# Replacements in a nanobody against a bacterial cupin

The starting design is a 121-residue nanobody (VHH), modelled with all three CDR loops against its target, a bacterial cupin type-2 domain-containing protein.

Target: MTKNHFPAAEAETVDAGGGLTRKVGAYNDNLMCVEVSFETGTVAALHSHPHEQITYVVSGRFEFTVGEATYTVGPGDSLYKEPNIVHGATCLEAGVLIDMFTPHREDFL

Starting design: EVQLVESGGGVVQPGGSLRLSCAASGFTIKSYVMYWYRQAAGIERELIARIGPRGLTKYVDSVKGRFTISRDNSENTMYLQMNSLRAEDTGLYYCAAKLGRYWDSDDIDYWGQGTLVTVSS

Predicted structure:
């Protein structure tokens, strides 16, 4: 039976360290939606992964590095991150991102 | 003051069972990918089982169907139930933890000291 509804009340908030929390939303083997909350000043260090990723900013303000470029982003903005591109972020004002991955992040499960 | 303390190792006959425990202190295992590794004499440590923050388990082929990884978040303890033990399962068994950070770190954050399992004929 395919699960199509992932109620927010059932999502567990996980402390991901360093001023970050995450909640896994809807997913299957190919797609995953993750809500990520940042405290002001939190740094997600430069890293890469094979997953394709879209980031959508729900609230707050962030400075993202994607490859060699840097972007300051706020609510309603989005970023595309191709597989294996080096990226990171600094949270300038506390807020919430929605990250979408393909394939899913196995390490969150 | 982070610690992982393994227990439950011992000597067992082939075909026997053991249950290993990994008690964690100084952090909450719920947020971590938790691992069992083993090391036979003269060989590098090998990953044998993992359990993620949402309960997803994975095993190396050689232990599938014989070993079961589990955890009890209220006791902050991980377990490895080992059934149908074989001589080649002899070794030091380590628990390990990796925080599922948003930035993808490959490093193991914490290691235990190991518990010895000997499967003797």
């Amino acid at each position: 039976m395919t699960k199509n509804h992932f109620p927010a009340a059932e999502a567990e908030t996980v402390d991901a360290g360093g001023g970050l929390t995450r909640k896994v939303g809807a997913y299957n083997d190919n797609l995953m939606c993750v809500e990520v909350s940042f405290e002001t000043g939190t740094v997600a260090a430069l890293h890469s992964h094979p997953h394709e990723q879209i980031t959508y900013v729900v609230s707050g303000r962030f400075e993202f590095t994607v490859g060699e470029a840097t972007y300051t982003v706020g609510p309603g903005d989005s970023l595309y991150k191709e597989p294996n591109i080096v990226h990171g972020a600094t949270c300038l004002e506390a807020g919430v991102l929605i990250d979408m991955f393909t394939p899913h992040r196995e390490d969150f499960l | 003051e982070v610690q992982l303390v393994e227990s439950g190792g011992g000597v067992v006959q082939p075909g026997g069972s053991l249950r290993l425990s990994c008690a964690a202190s100084g952090f909450t295992i719920k947020s971590y990918v938790m691992y069992w590794y083993r090391q036979a004499a003269g060989i590098e440590r090998e990953l044998i089982a993992r359990i993620g923050p949402r309960g997803l388990t994975k095993y190396v082929d050689s232990v599938k169907g014989r070993f079961t990884i589990s955890r009890d978040n209220s006791e902050n303890t991980m377990y490895l139930q080992m059934n149908s033990l074989r001589a080649e399962d002899t070794g030091l068994y380590y628990c390990a933890a990796k925080l599922g950070r948003y930035w993808d770190s490959d490093d193991i954050d914490y290691w235990g000291q190991g518990t010895l399992v000997t499967v003797s004929s």

Every structure and effect on binding here is computed, not measured. Numbering is sequential along each chain and follows no antibody scheme.

In the binder's CDR1, K30 forms a salt bridge with target E12. CDR2 holds the target's C-terminal end, hydrogen bonding backbone to backbone with L109. In CDR3, Y102 and W103 rest against target residues including L20, V36, H47 and D99.

Each mutant makes one binder replacement in the baseline, the best design so far. Only improvements are carried forward.

## 1. Y102I

Which binds more tightly, the Y102I mutant or the baseline?

Prediction: The baseline. Its CDR3 tyrosine touches target V36, D99, F101 and F108 and hydrogen bonds to D99. Isoleucine lacks both ring and hydroxyl, and the mutant cannot be placed reliably.

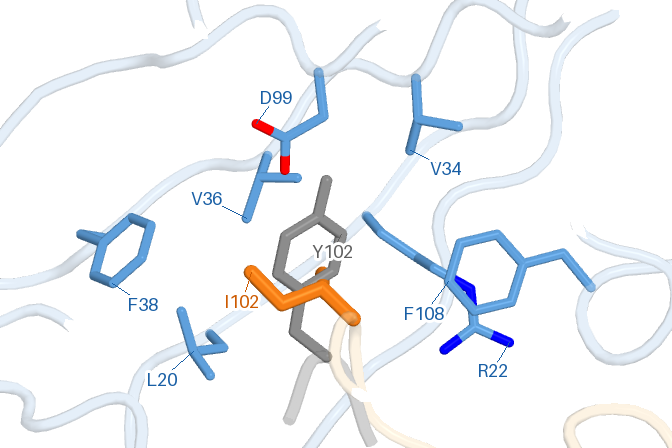
Y102I near target V36, D99 and F108, with the old side chain gray, the new one orange and target residues blue. Here and below, any dashes link polar atoms that lie close in one sampled model; a bond that most other predictions lack is treated as absent in the text.

## 2. Y102K

Is the Y102K mutant a poorer binder than the baseline?

Prediction: Yes, poorer. No dependable pose emerges, but lysine's charge probably suits the nonpolar target residues V36, F101 and F108 badly, even with acidic D99 nearby.

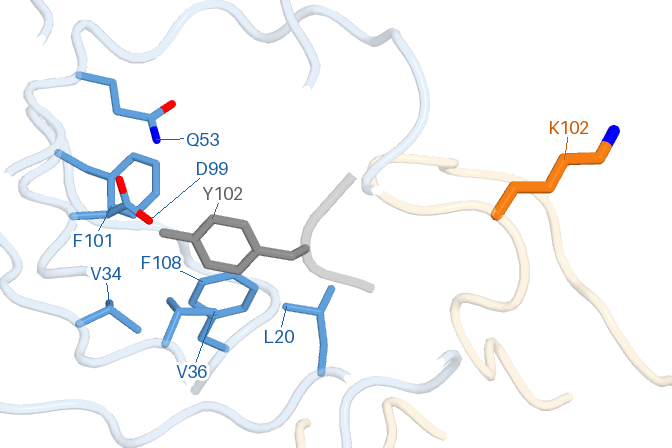
Y102K overlaid on the baseline's pose, near target V36, D99 and F101.

## 3. W103Y

Does W103Y make the association less stable?

Prediction: No, stability is about the same. Either ring at this CDR3 position lies against target L20, A44, A45 and H47, suggesting that the smaller aromatic suffices. The baseline keeps tryptophan.

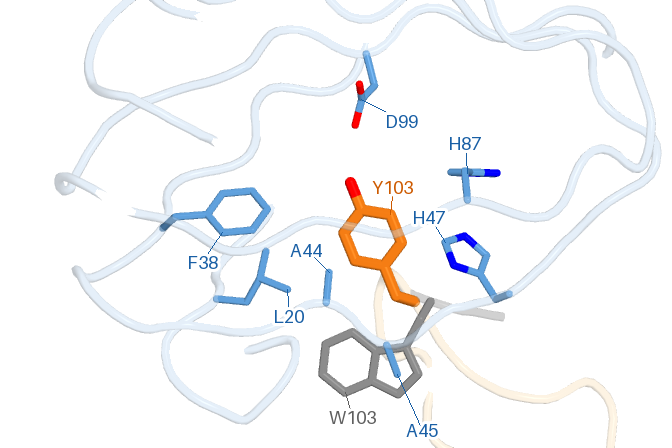
W103Y among target L20, A44, A45 and H47.

## 4. Y102V

Is binding worse or better with Y102V?

Prediction: Worse. The mutant's placement is uncertain. Valine is probably too short to fill the space tyrosine occupies between target V36, D99 and F108.

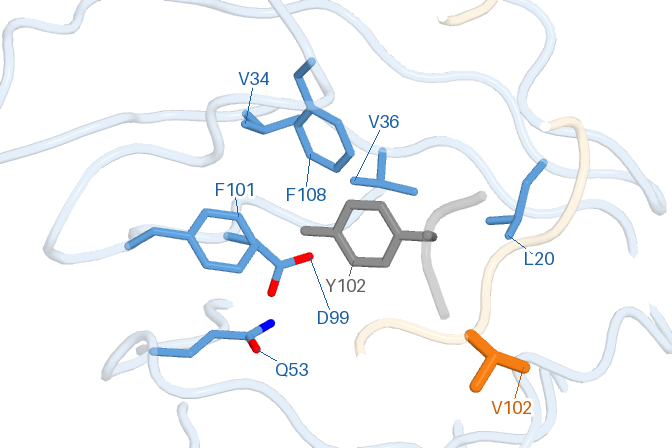
Y102V overlaid on the baseline's pose, near target V36, D99 and F108.

## 5. L56P

Does L56P leave binding unchanged?

Prediction: No, binding goes down. In CDR2, leucine rests on target E106 and L109 and shares a backbone hydrogen bond with L109. Proline has no amide hydrogen and constrains the backbone, which may disrupt this pairing, although the mutant's own contacts are unresolved.

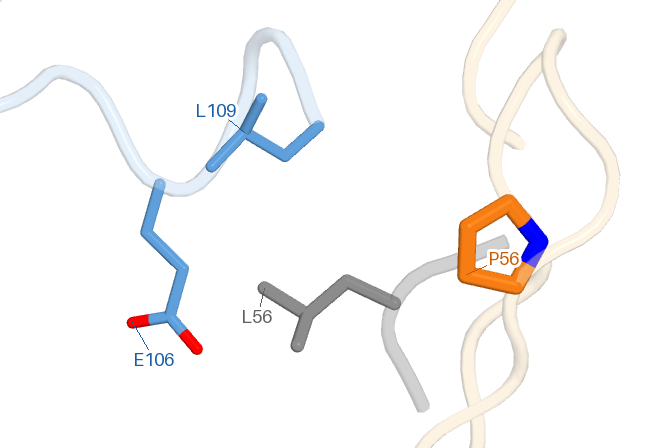
L56P beside target E106 and L109.

## 6. K58H

Compare K58H with the baseline: which holds the target more tightly?

Prediction: The baseline does. Its CDR2 lysine forms a salt bridge with target E106. Histidine, shorter and mostly neutral, is unlikely to preserve that bridge, and the mutant finds no convincing fit.

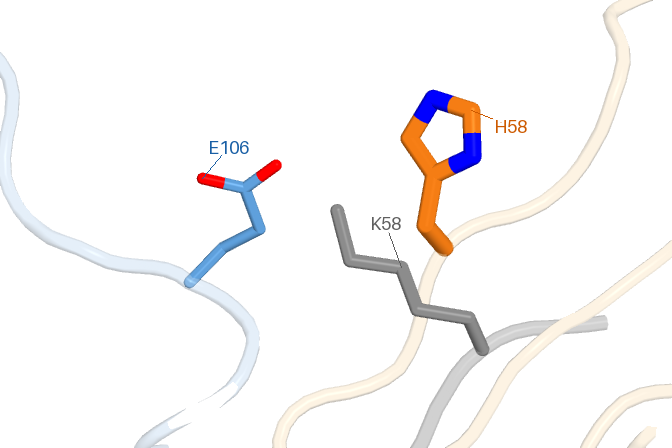
K58H beside target E106.

## 7. G52P

Does G52P make a poorer binder?

Prediction: Yes. This CDR2 glycine only grazes target L109, yet with proline the complex cannot be modelled confidently. The loop may need glycine's small size or backbone freedom.

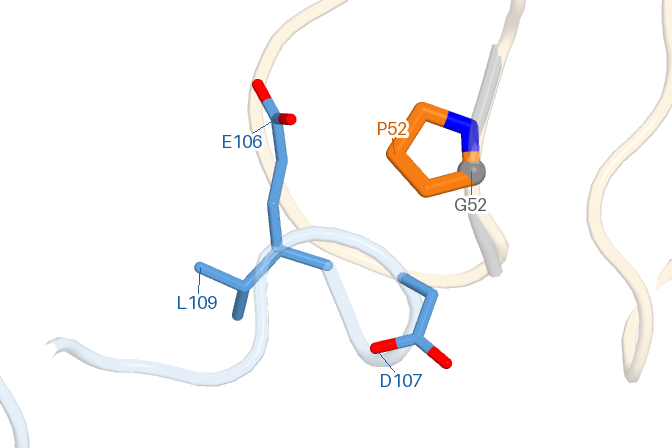
G52P overlaid on the baseline's pose, near target E106, D107 and L109.

## 8. R54M

Does R54M destabilize the association?

Prediction: No, it becomes far more stable. Methionine keeps this CDR2 arginine's contacts with target V24 and L109, including the backbone bond to L109, and also reaches Y27. An uncharged, flexible chain plausibly suits this hydrophobic patch better. Binder Y102 also gains a backbone hydrogen bond with target A16. R54M joins the baseline.

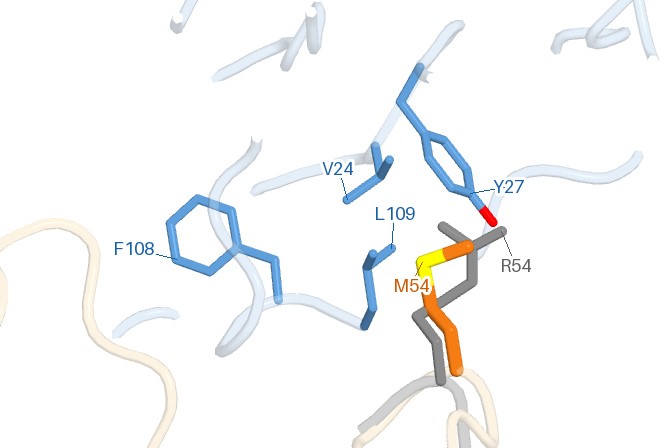
R54M among target V24, Y27, F108 and L109.

## 9. G52L

With G52L, is binding worse or better?

Prediction: Far worse. Glycine sat just within reach of target L109, whereas leucine yields no trustworthy pose. Together with the proline result, this suggests that the loop has little tolerance for a side chain here.

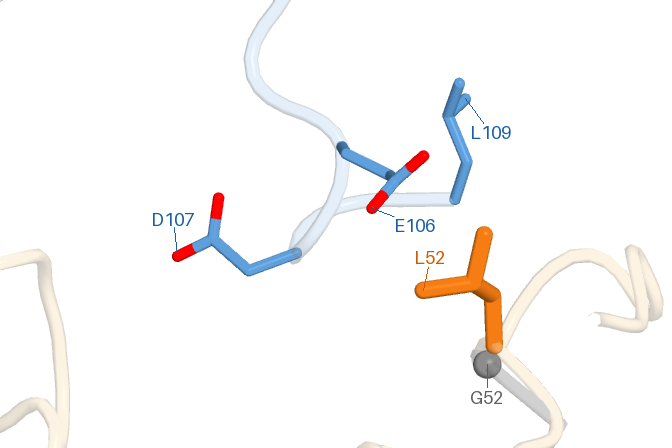
G52L overlaid on the baseline's pose, near target E106, D107 and L109.

## 10. R50N

Is binding unchanged by R50N?

Prediction: No, it falls sharply. The CDR2 arginine hydrogen bonds to the backbone of target E106. Asparagine, presumably too short, makes no lasting target contact. Binder Y102 also loses its backbone bond with target A16.

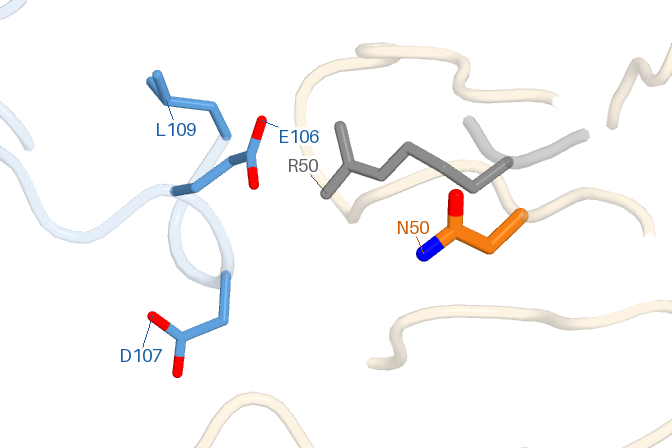
R50N near target E106, D107 and L109.

## 11. G100A

Which is the tighter binder, G100A or the baseline?

Prediction: The G100A mutant. Both residues make the same hydrogen bond from the CDR3 backbone to target R22. The gains appear in CDR1: K30 packs against target E12, and S31 touches target D15 and bonds to its backbone. Alanine may steady CDR3, but its own contacts do not explain the improvement. G100A is carried forward.

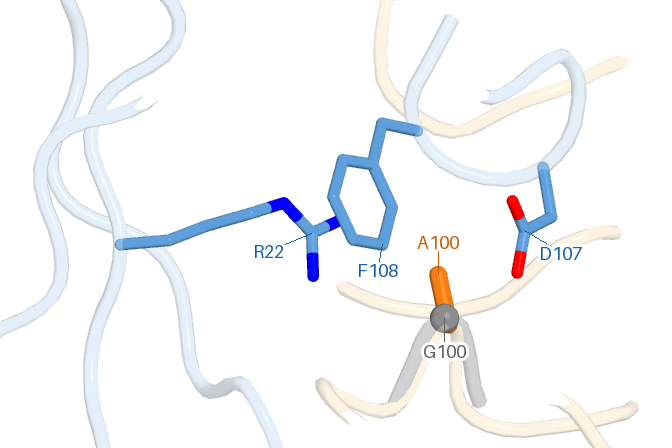
G100A near target R22, D107 and F108.

## 12. L56G

Does the L56G mutant bind more poorly than the baseline?

Prediction: Yes. Glycine keeps the backbone bond with target L109 but loses leucine's packing against E106 and L109. The side chain therefore seems to matter in its own right.

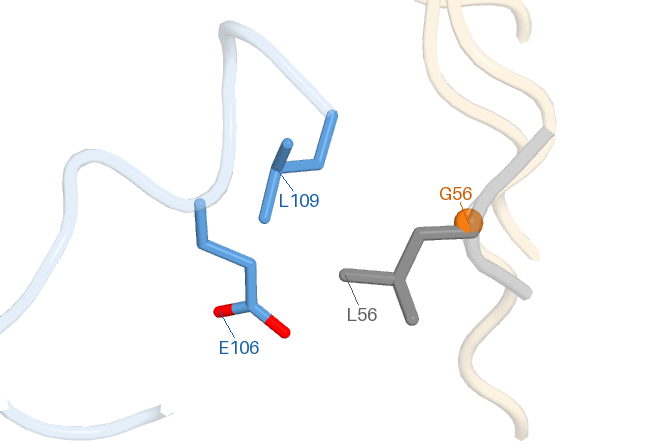
L56G beside target E106 and L109.

## 13. K30R

Is the complex less stable with K30R?

Prediction: No, about equally stable. Arginine retains the packing and salt bridge with target E12, though it loses lysine's contact with V14. Either positive residue appears adequate in this CDR1 position, and lysine stays.

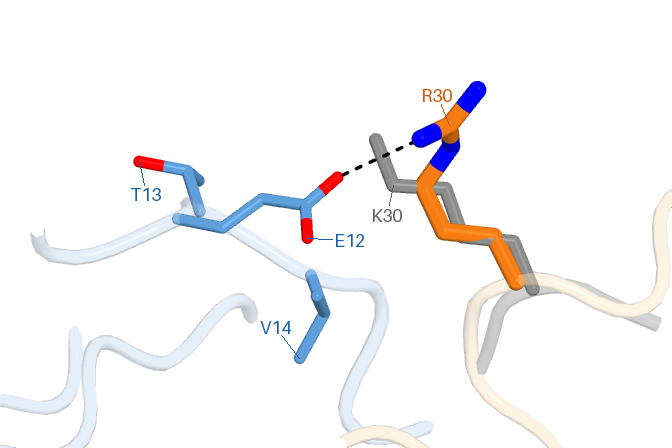
K30R beside target E12, T13 and V14.

## 14. R101D

Does R101D make binding worse or better?

Prediction: Neither. This CDR3 position bonds to target R105 through its backbone, and the bond survives the charge reversal. Binder M54, A100 and D104 gain contacts with target F108, D107 and R105, respectively, while binder Y102 loses its packing and hydrogen bond with target D99. These shifts may cancel. Arginine is retained.

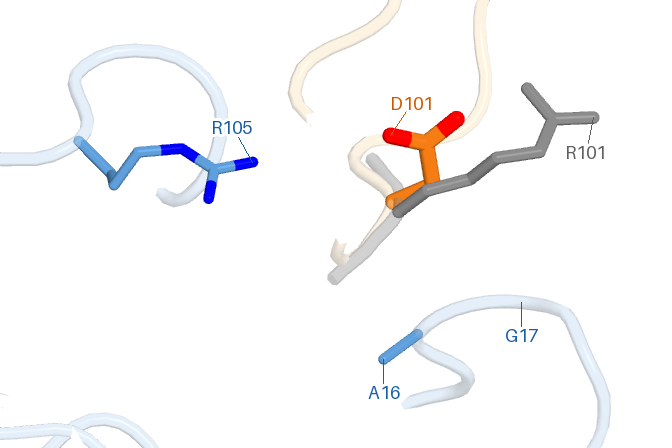
R101D near target A16, G17 and R105.

## 15. R101Y

Does R101Y leave binding as it was?

Prediction: Yes, essentially. The backbone bond to target R105 persists, and an added contact with target G17 brings no clear benefit. Side-chain identity seems to matter little here, and the baseline stands.

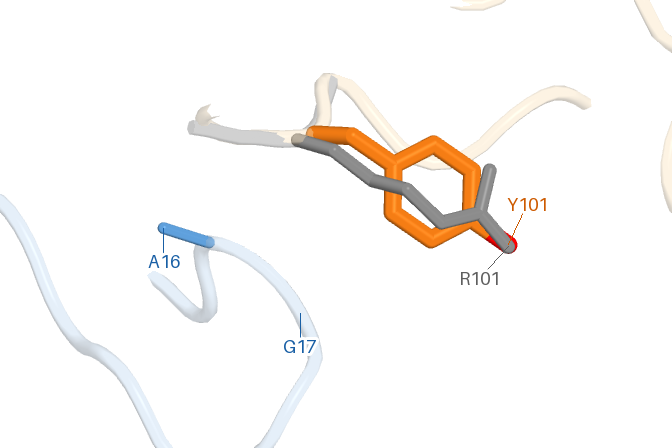
R101Y beside target A16 and G17.

## 16. D104P

Set D104P against the baseline: which binds more tightly?

Prediction: The D104P mutant. The CDR3 aspartate sat near the like charge of target D107. Proline removes that charge and settles against target H47, H49 and R105. Less repulsion, added packing and a stiffer loop may all contribute. D104P enters the baseline.

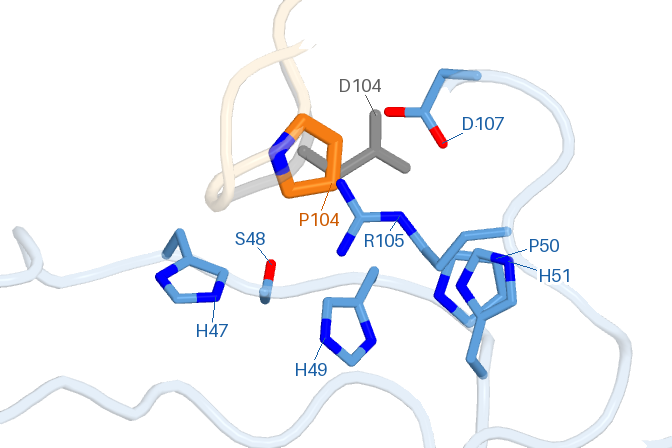
D104P among target H47, H49, R105 and D107.

## 17. P104K

Is P104K a poorer binder than the baseline?

Prediction: Yes. Lysine keeps the contact with target H49 but loses H47 and R105, while binder W103 gains one with target G17. Lysine also avoids a negative charge, so proline's advantage over it probably lies in shape or rigidity.

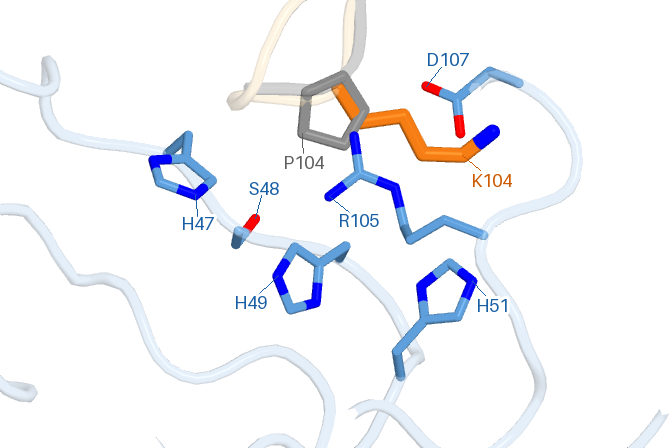
P104K among target H47, H49, R105 and D107.

## What this target wants from a binder

The best design combines R54M, G100A and D104P and is predicted to bind far better than the start.

Final design: EVQLVESGGGVVQPGGSLRLSCAASGFTIKSYVMYWYRQAAGIERELIARIGPMGLTKYVDSVKGRFTISRDNSENTMYLQMNSLRAEDTGLYYCAAKLARYWPSDDIDYWGQGTLVTVSS

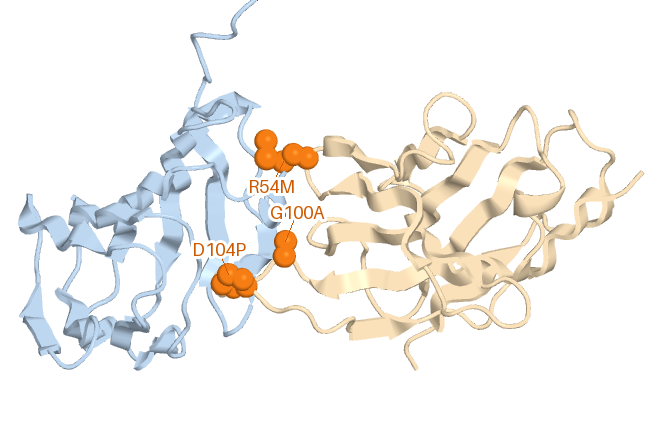
The final complex, with the target pale blue, the binder pale orange and the side chains that differ from the start as orange spheres.

The predictions favor a CDR2 whose backbone at positions 54 to 56 pairs with target L109. Hydrophobic side chains support it: methionine at 54 against target V24 and Y27, and leucine at 56. Long, basic R50 and K58 hold target E106, and position 52 does best as glycine.

In CDR3, they favor alanine at 100, tyrosine at 102 near target V36 and D99, and proline at 104 against target H47, H49 and R105. There is latitude for tryptophan or tyrosine at 103, varied side chains at 101, and lysine or arginine at 30 in CDR1.

They argue against shortening binder residues 50 or 58, enlarging 52, putting proline or glycine at 56, giving up the aromatic ring at 102, or placing charged side chains at 54 or 104.